The target was the ribosomal protein S18 acetylase RimI from Cohaesibacter: MSYRLRSATLSDFEALVHLSVLSFSSGLSGAYAPDLIEQSVPFISQVSKPLIQSGQLYVAEADDDLLVGAGGWSRDYHGLPSVAGVGHIRQFVVHPDWMRHGIGRALFDRCLNAAPDIVQFDCQASLSGMSFYHSLGFEAVCEDEVELPNGIIFPTYLMRYCRPADR

The starting antibody Fv, with heavy (HC) and light (LC) chains each numbered sequentially: VH: QVQLQQSGAELVRPGTSVKMSCKAAGYTIDVLFMGWIKQRPGHGLEWIGDIYIGTRLTNYNEKFKVKATLTADTSSVTAYMQLSSLTSEDSAIYYCTRGLPNVASYWGQGTLVTVSA VL: DIVMTQSPSSLAMSVGQKVTLSCKSSQSLYNSLTDDDQVAWYQQKPGQSPKMLVYFVDLRHSGVPDRFIGSGSGTDFTLTISSVQAEDLADYFCQQMFRTPTTFGAGTKLELK

This is the structural model for those sequences.
Amino acid sequence: MSYRLRSATLSDFEALVHLSVLSFSSGLSGAYAPDLIEQSVPFISQVSKPLIQSGQLYVAEADDDLLVGAGGWSRDYHGLPSVAGVGHIRQFVVHPDWMRHGIGRALFDRCLNAAPDIVQFDCQASLSGMSFYHSLGFEAVCEDEVELPNGIIFPTYLMRYCRPADR
Amino acid sequence: QVQLQQSGAELVRPGTSVKMSCKAAGYTIDVLFMGWIKQRPGHGLEWIGDIYIGTRLTNYNEKFKVKATLTADTSSVTAYMQLSSLTSEDSAIYYCTRGLPNVASYWGQGTLVTVSA
Amino acid sequence: DIVMTQSPSSLAMSVGQKVTLSCKSSQSLYNSLTDDDQVAWYQQKPGQSPKMLVYFVDLRHSGVPDRFIGSGSGTDFTLTISSVQAEDLADYFCQQMFRTPTTFGAGTKLELK
Repeated sequence: MSYRLRSATLSDFEALVHLSVLSFSSGLSGAYAPDLIEQSVPFISQVSKPLIQSGQLYVAEADDDLLVGAGGWSRDYHGLPSVAGVGHIRQFVVHPDWMRHGIGRALFDRCLNAAPDIVQFDCQASLSGMSFYHSLGFEAVCEDEVELPNGIIFPTYLMRYCRPADR
Repeated sequence: QVQLQQSGAELVRPGTSVKMSCKAAGYTIDVLFMGWIKQRPGHGLEWIGDIYIGTRLTNYNEKFKVKATLTADTSSVTAYMQLSSLTSEDSAIYYCTRGLPNVASYWGQGTLVTVSA
Repeated sequence: DIVMTQSPSSLAMSVGQKVTLSCKSSQSLYNSLTDDDQVAWYQQKPGQSPKMLVYFVDLRHSGVPDRFIGSGSGTDFTLTISSVQAEDLADYFCQQMFRTPTTFGAGTKLELK
């Protein structure tokens, strides 16, 4: 099965939310309690309209216009001031039936190619997503968490990728 | 084209239960949040809860958690709502909705429930 | 629960005029996870089900005419109809999409002169 990458547009908004719900609903089990998953998925699956509008959210699209992956990056994070050379990995998800097709790596490579001035990428990884980010060359930094709009605390791990030094 | 087809009007007695249905026709996406909203004259719109059809995960307004029970049949893409211990306060139009979490992108035609002695 | 307060409760306008409907929330609706505010607007014509017009403040739903313009932030949100048409006779509701339970305003009734 083949797929291609493109920038997301606002017309993708509903499909991106559905993809995120599908990805998190199946991917978080084993790492999080079922009640926490149920309470968290409606919020962690929401998609940033500003990220789409920036052109920095990418999608993997299969035949018949099915979205099978998404992921992007930004210079800012949750209203905090940007730091020169530091970027943030945002909203990475892969369709459960399309895992191990290289989609996550292709999306991350797209982020790297789009942002040559970024030398360090930080990610608030789900606990279940840590092995994926390790495979891309991210290293674990510290335990972290996200407070969701319903007041629930969702445990994460801060992970960091540094570009290789010039050779 | 999204169509939500709700079951017909119900005339029921106090203290009984009623179960209504909402079928999503014309969908090509299997992953849906389907919600339920109550509308009474003079009381506006009240969200009851929603259900994620694929996994049957539910999310309730605490006000309705004892009153309403949400279930679904994934294969037929049909959501159900059962209202229990009916009183005159339960007389309303009940809409099913489909969309994003907390978002009612599409609405069914409504099911009128009348609770009368 | 977050209270959504709409004003005015009713409004009469002529075809072609600009209409601005107000919706105020009892607390901020800003969602830092998505960097946006969590508001939707609905139209309900007499005898019909509600229809979504706008969500995430200003994103028009499929098929909604571009005369319907959402705006606002924090606790103050508006729906503007830039040039009212005869078919816009309806009740208009705002909704906060931010916290469970999601809640609606009491509505604004738009009448044409």

All structures were modelled, and whether a mutation strengthened, weakened or preserved binding was decided by computation, not measurement.

The first design carried LC D35→G, and the predicted effect was favorable for binding. The aspartate had formed a salt bridge with target R90, whereas glycine only grazed target P50. Nearby, LC L33 gained packing against target H78 and L148, while backbone hydrogen bonds from LC S32 to target H78 and HC T58 to target E38 disappeared. Glycine may have let the loop settle into a fit worth more than the ion pair. This design became the template, the best so far and the basis for further mutations.

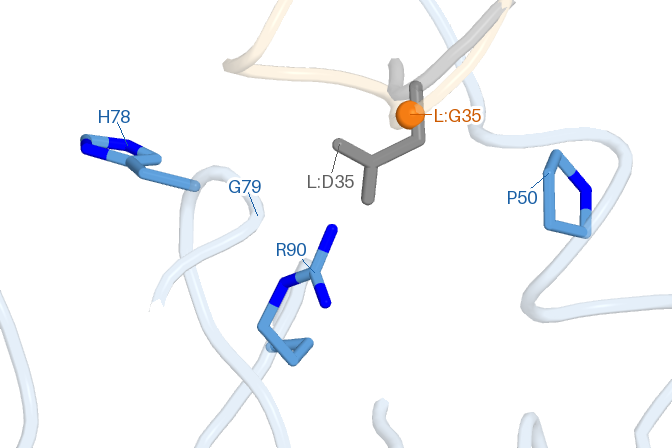
LC D35→G near target P50, H78 and R90, with the old side chain in gray, the new in orange and target residues in blue. The close-ups each come from a single predicted structure, whose polar contacts are dashed; the text follows the consensus of the predictions, so the two can differ.

Introducing LC S32→T and LC D36→P brought a steep decline in predicted binding. The serine had rested against target H78, and the aspartate had packed against target K49 and P50 while hydrogen bonding to the K49 backbone. The mutant could not be placed on the target with confidence, so its contacts were unknown. Proline restricts the backbone and lacks a polar side chain, making it a plausible but unproven culprit. Both mutations were discarded.

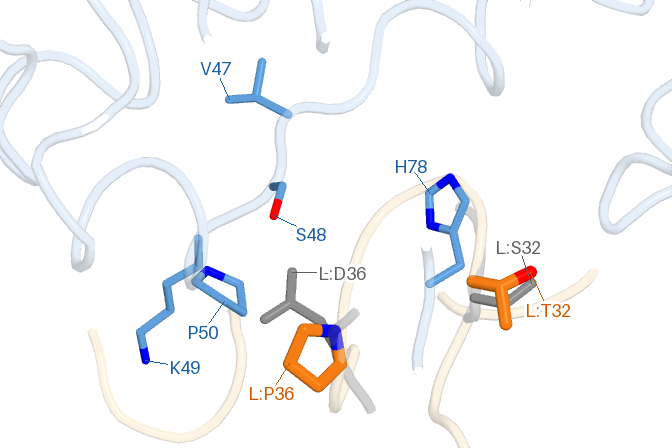
LC S32→T and D36→P beside target S48, K49, P50 and H78.

For HC Y52→F with HC S105→K, the computed change in binding was negligible. Phenylalanine packed against target V21 as tyrosine had, suggesting that the hydroxyl was dispensable. The lysine turned a marginal contact with target E14 into a salt bridge, and LC T100 gained a backbone hydrogen bond to target N150. Exposed ion pairs often barely repay the cost of shedding water, which may have applied here. The template stayed unchanged.

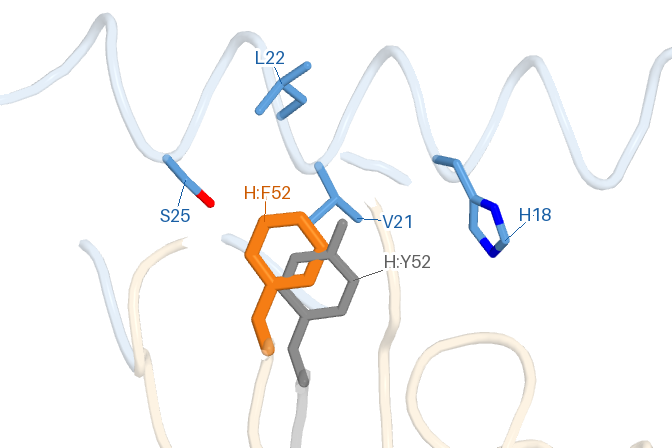
HC Y52→F with target H18, V21, L22 and S25.

Given LC T100→F, the antibody was expected to bind no differently. Threonine in this third LC loop had hardly reached target F43, while phenylalanine packed against target P42 and F43 and made a backbone hydrogen bond to target N150. The ring suited this nonpolar patch, but the added contacts brought no clear advantage, and the mutation was not adopted.

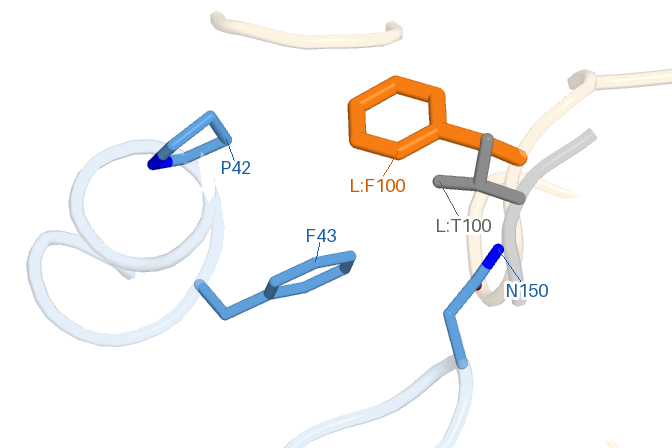
LC T100→F beside target P42, F43 and N150.

HC D30→E was neutral for predicted binding. Neither acid held a steady contact with the target, so lengthening the side chain presumably mattered little. HC V31 gained packing against target H18, and the LC T100 backbone bond to target N150 appeared again, but the template was retained.

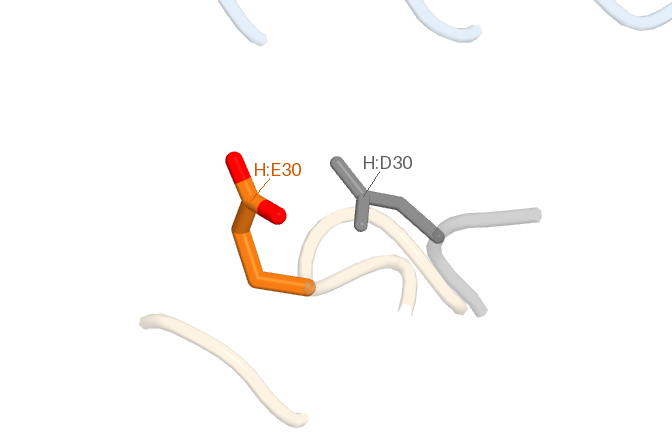
HC D30→E, with the old binder superimposed on the new pose and no target residue close enough to draw.

With HC N102→D came a sharp decline in modelled binding. Both side chains made only glancing contact with target F43, and the sole loss was the packing of LC L33 against target L148. These contacts did not explain so large an effect. A negative charge may have been costly beside the nonpolar surface of F43, and asparagine was kept.

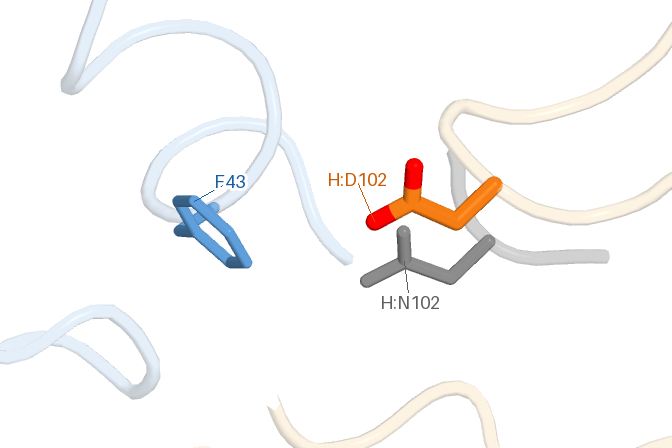
HC N102→D next to target F43.

For HC D30→K, LC N31→W and LC L59→F together, the prediction was a decrease in binding. HC position 30 remained out of contact. Tryptophan traded a hydrogen bond to target Q46 for packing against target F43, Q46 and P149, and phenylalanine added target F13 to the leucine's contacts with target L10 and K49. LC L33 lost touch with target L148. The extra bulk may not have compensated for the lost hydrogen bond, though no single mutation could be blamed. All three were dropped.

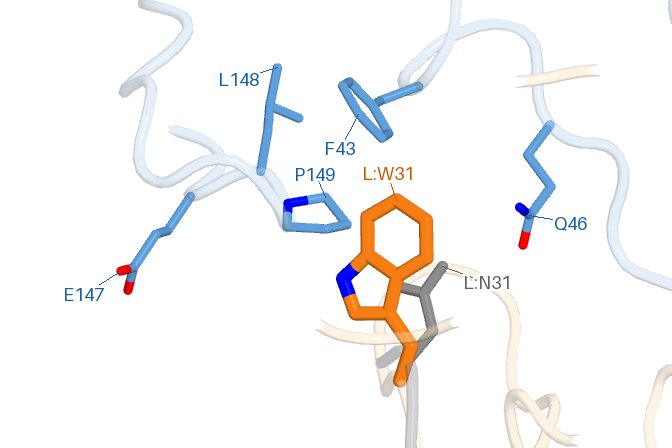
LC N31→W among target F43, Q46 and P149.

Given HC L57→M, LC F98→Y and LC T100→F, the antibody was expected to bind better. Methionine kept the leucine's packing against target E38 and V41, and tyrosine stayed on target P149. LC F100 again covered target P42 and F43, with a backbone hydrogen bond to target N150. LC R99 gave up its packing and hydrogen bond at target P149 to lie against N150. Since T100→F alone had been neutral, the gain probably required at least one of the other mutations. All three entered the template.

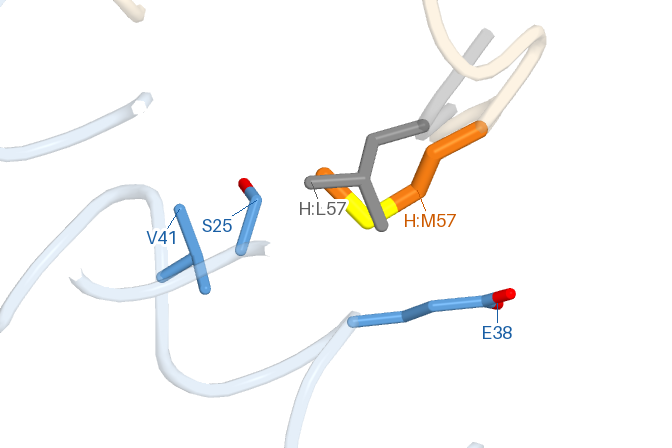
HC L57→M with target S25, E38 and V41.

The pairing of HC G99→T and LC T34→A was strongly unfavorable for predicted binding. Glycine in the third HC loop had brushed target H18, but its replacement found no stable partner. Alanine preserved the backbone hydrogen bond to target S48 while losing the packing against target Q46 and S48. LC L33 lost a backbone bond to target R90, and LC D36 lost its bond to target K49 and its contact with P50. New HC packing around target H18 and V21 apparently could not offset the loosening of the first LC loop, and the template stood.

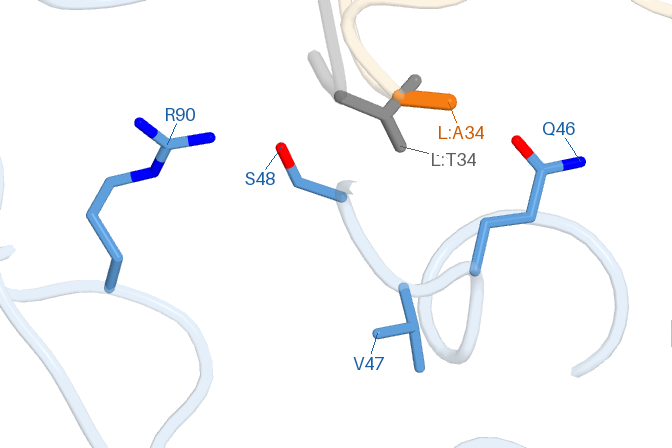
LC T34→A beside target Q46, V47, S48 and R90.

Introducing HC Y52→E alone produced a large drop in computed binding. The tyrosine had lain against target V21, whereas glutamate made no lasting contact, although HC V31 now reached V21. Together with the earlier tolerance of phenylalanine, this suggested that the site needed a ring's nonpolar surface, which a carboxylate could not supply. Tyrosine was retained.

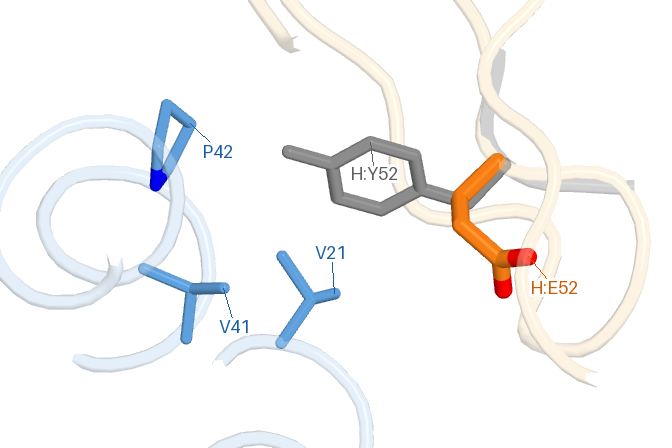
HC Y52→E near target V21, V41 and P42.

For HC F33→Y with HC N102→F, predicted binding increased. HC F33 had no steady contact in the template, but tyrosine packed against target V21. Phenylalanine at HC 102 covered target P42 and F43, where asparagine had scarcely touched F43, consistent with a site preferring nonpolar surface to charge. HC L100 and P101 gained packing against target H18 and V21 respectively, and HC T58 recovered its backbone bond to target E38. The two mutations, whose contributions could not be separated, joined the template.

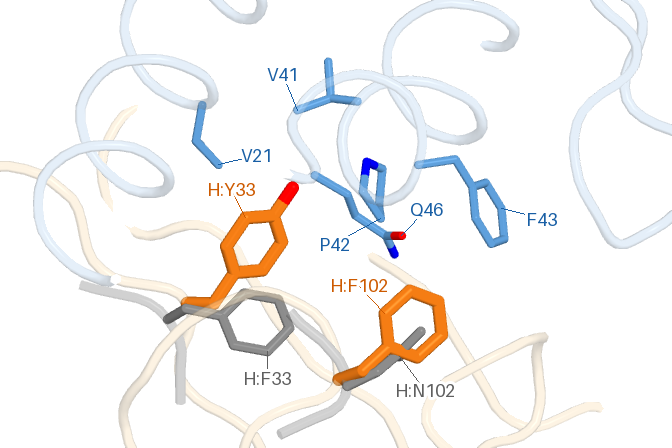
HC F33→Y and N102→F with target V21, V41, P42 and F43.

Given HC D30→T and LC L33→E, the antibody was expected to bind far more weakly. HC position 30 lost only a faint contact with target H95. At LC 33, glutamate kept the backbone bond to target R90 but exchanged the leucine's packing against target H78 and V146 for a hydrogen bond to H78. LC Q38 also lost a hydrogen bond to target Q46. Replacing hydrophobic contact with charge seemed the likelier cause, though it was not tested alone. Neither mutation was kept.

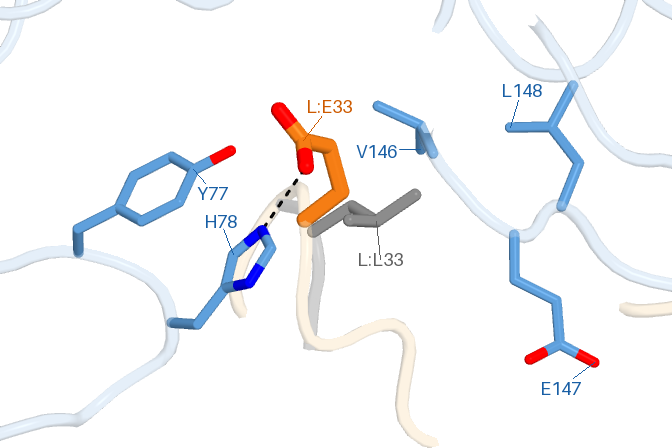
LC L33→E among target H78, V146 and L148.

HC G54→R with HC T55→F was favorable for modelled binding. Neither original residue in this second HC loop had engaged the target steadily. Arginine only skimmed target L22, but phenylalanine packed against target S25 and S26, whose small side chains presumably left room for a ring. HC D30 gained contact with target L22, HC M57 reached target S25, and HC N59 hydrogen bonded to the backbone of target E38. The pair appeared to widen the interface and was carried into the template.

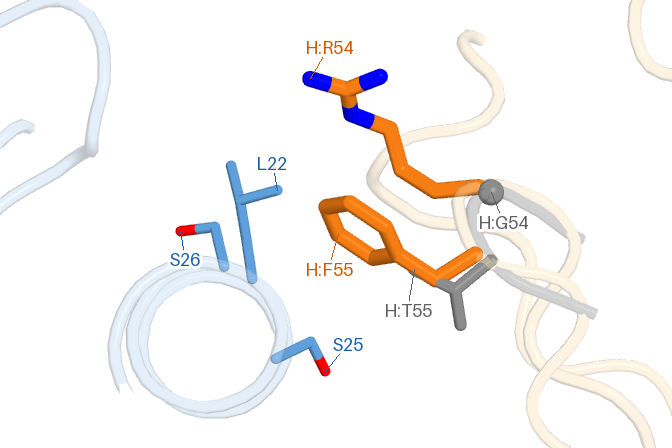
HC G54→R and T55→F beside target L22, S25 and S26.

Introducing HC Y52→R and HC P101→V led to a severe decline in predicted binding. Arginine hydrogen bonded to target S25 and packed against target V41, but abandoned the tyrosine's contact with target V21. Valine kept the proline's contact with target P42 and likewise lost V21. HC D30 left target L22, and HC M57 left target S25 and V41. Uncovering V21 offered a plausible explanation, echoing Y52→E, although losing proline's rigidity could also have mattered. The template was kept.

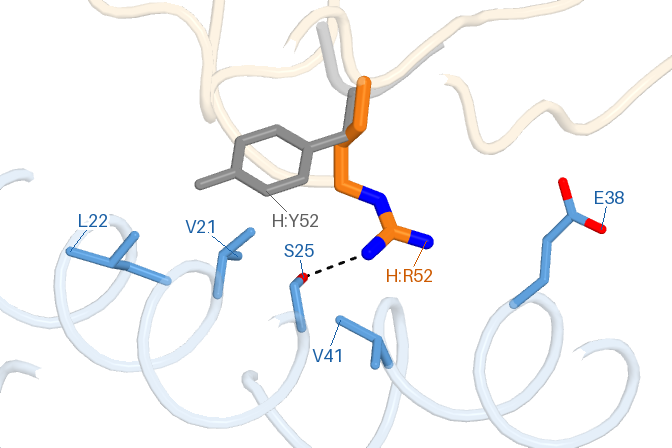
HC Y52→R with target V21, S25, E38 and V41.

The best design combined HC F33→Y, G54→R, T55→F, L57→M and N102→F with LC D35→G, F98→Y and T100→F. It had a confidently modelled interface and was predicted to bind far better than the starting antibody.

Its sequence was: VH: QVQLQQSGAELVRPGTSVKMSCKAAGYTIDVLYMGWIKQRPGHGLEWIGDIYIRFRMTNYNEKFKVKATLTADTSSVTAYMQLSSLTSEDSAIYYCTRGLPFVASYWGQGTLVTVSA VL: DIVMTQSPSSLAMSVGQKVTLSCKSSQSLYNSLTGDDQVAWYQQKPGQSPKMLVYFVDLRHSGVPDRFIGSGSGTDFTLTISSVQAEDLADYFCQQMYRFPTTFGAGTKLELK

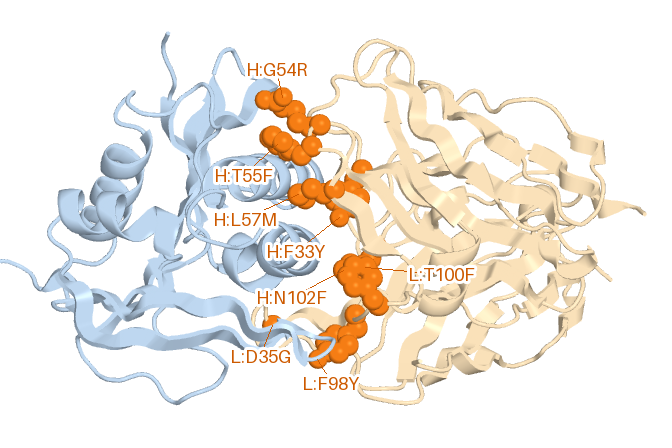
The final complex, with the target in pale blue, the binder in pale orange and side chains differing from the start as orange spheres.

Overall, the predictions favored nonpolar cover for target V21, P42 and F43, supplied by aromatic residues at HC 33, 52 and 102 and LC 100, together with HC P101. The best design extended this cover to target S25 and S26 with HC F55 and to V41 with HC M57. In the first LC loop, the predictions favored glycine at 35, leucine at 33 against target H78 and V146, and retention of N31, T34 and D36 along target Q46 to K49. LC Y55, F56 and L59 packed on target F13 in the best design, though their importance was never isolated.

The predictions disfavored acidic residues at HC 52 and 102 most clearly. Arginine at HC 52, glutamate at LC 33, tryptophan at LC 31, proline at LC 36 and replacement of HC G99 or P101 were also suspect, but were seen only alongside other mutations. Salt bridges were a poor guide to predicted binding, since one was removed in a better design and another added without benefit.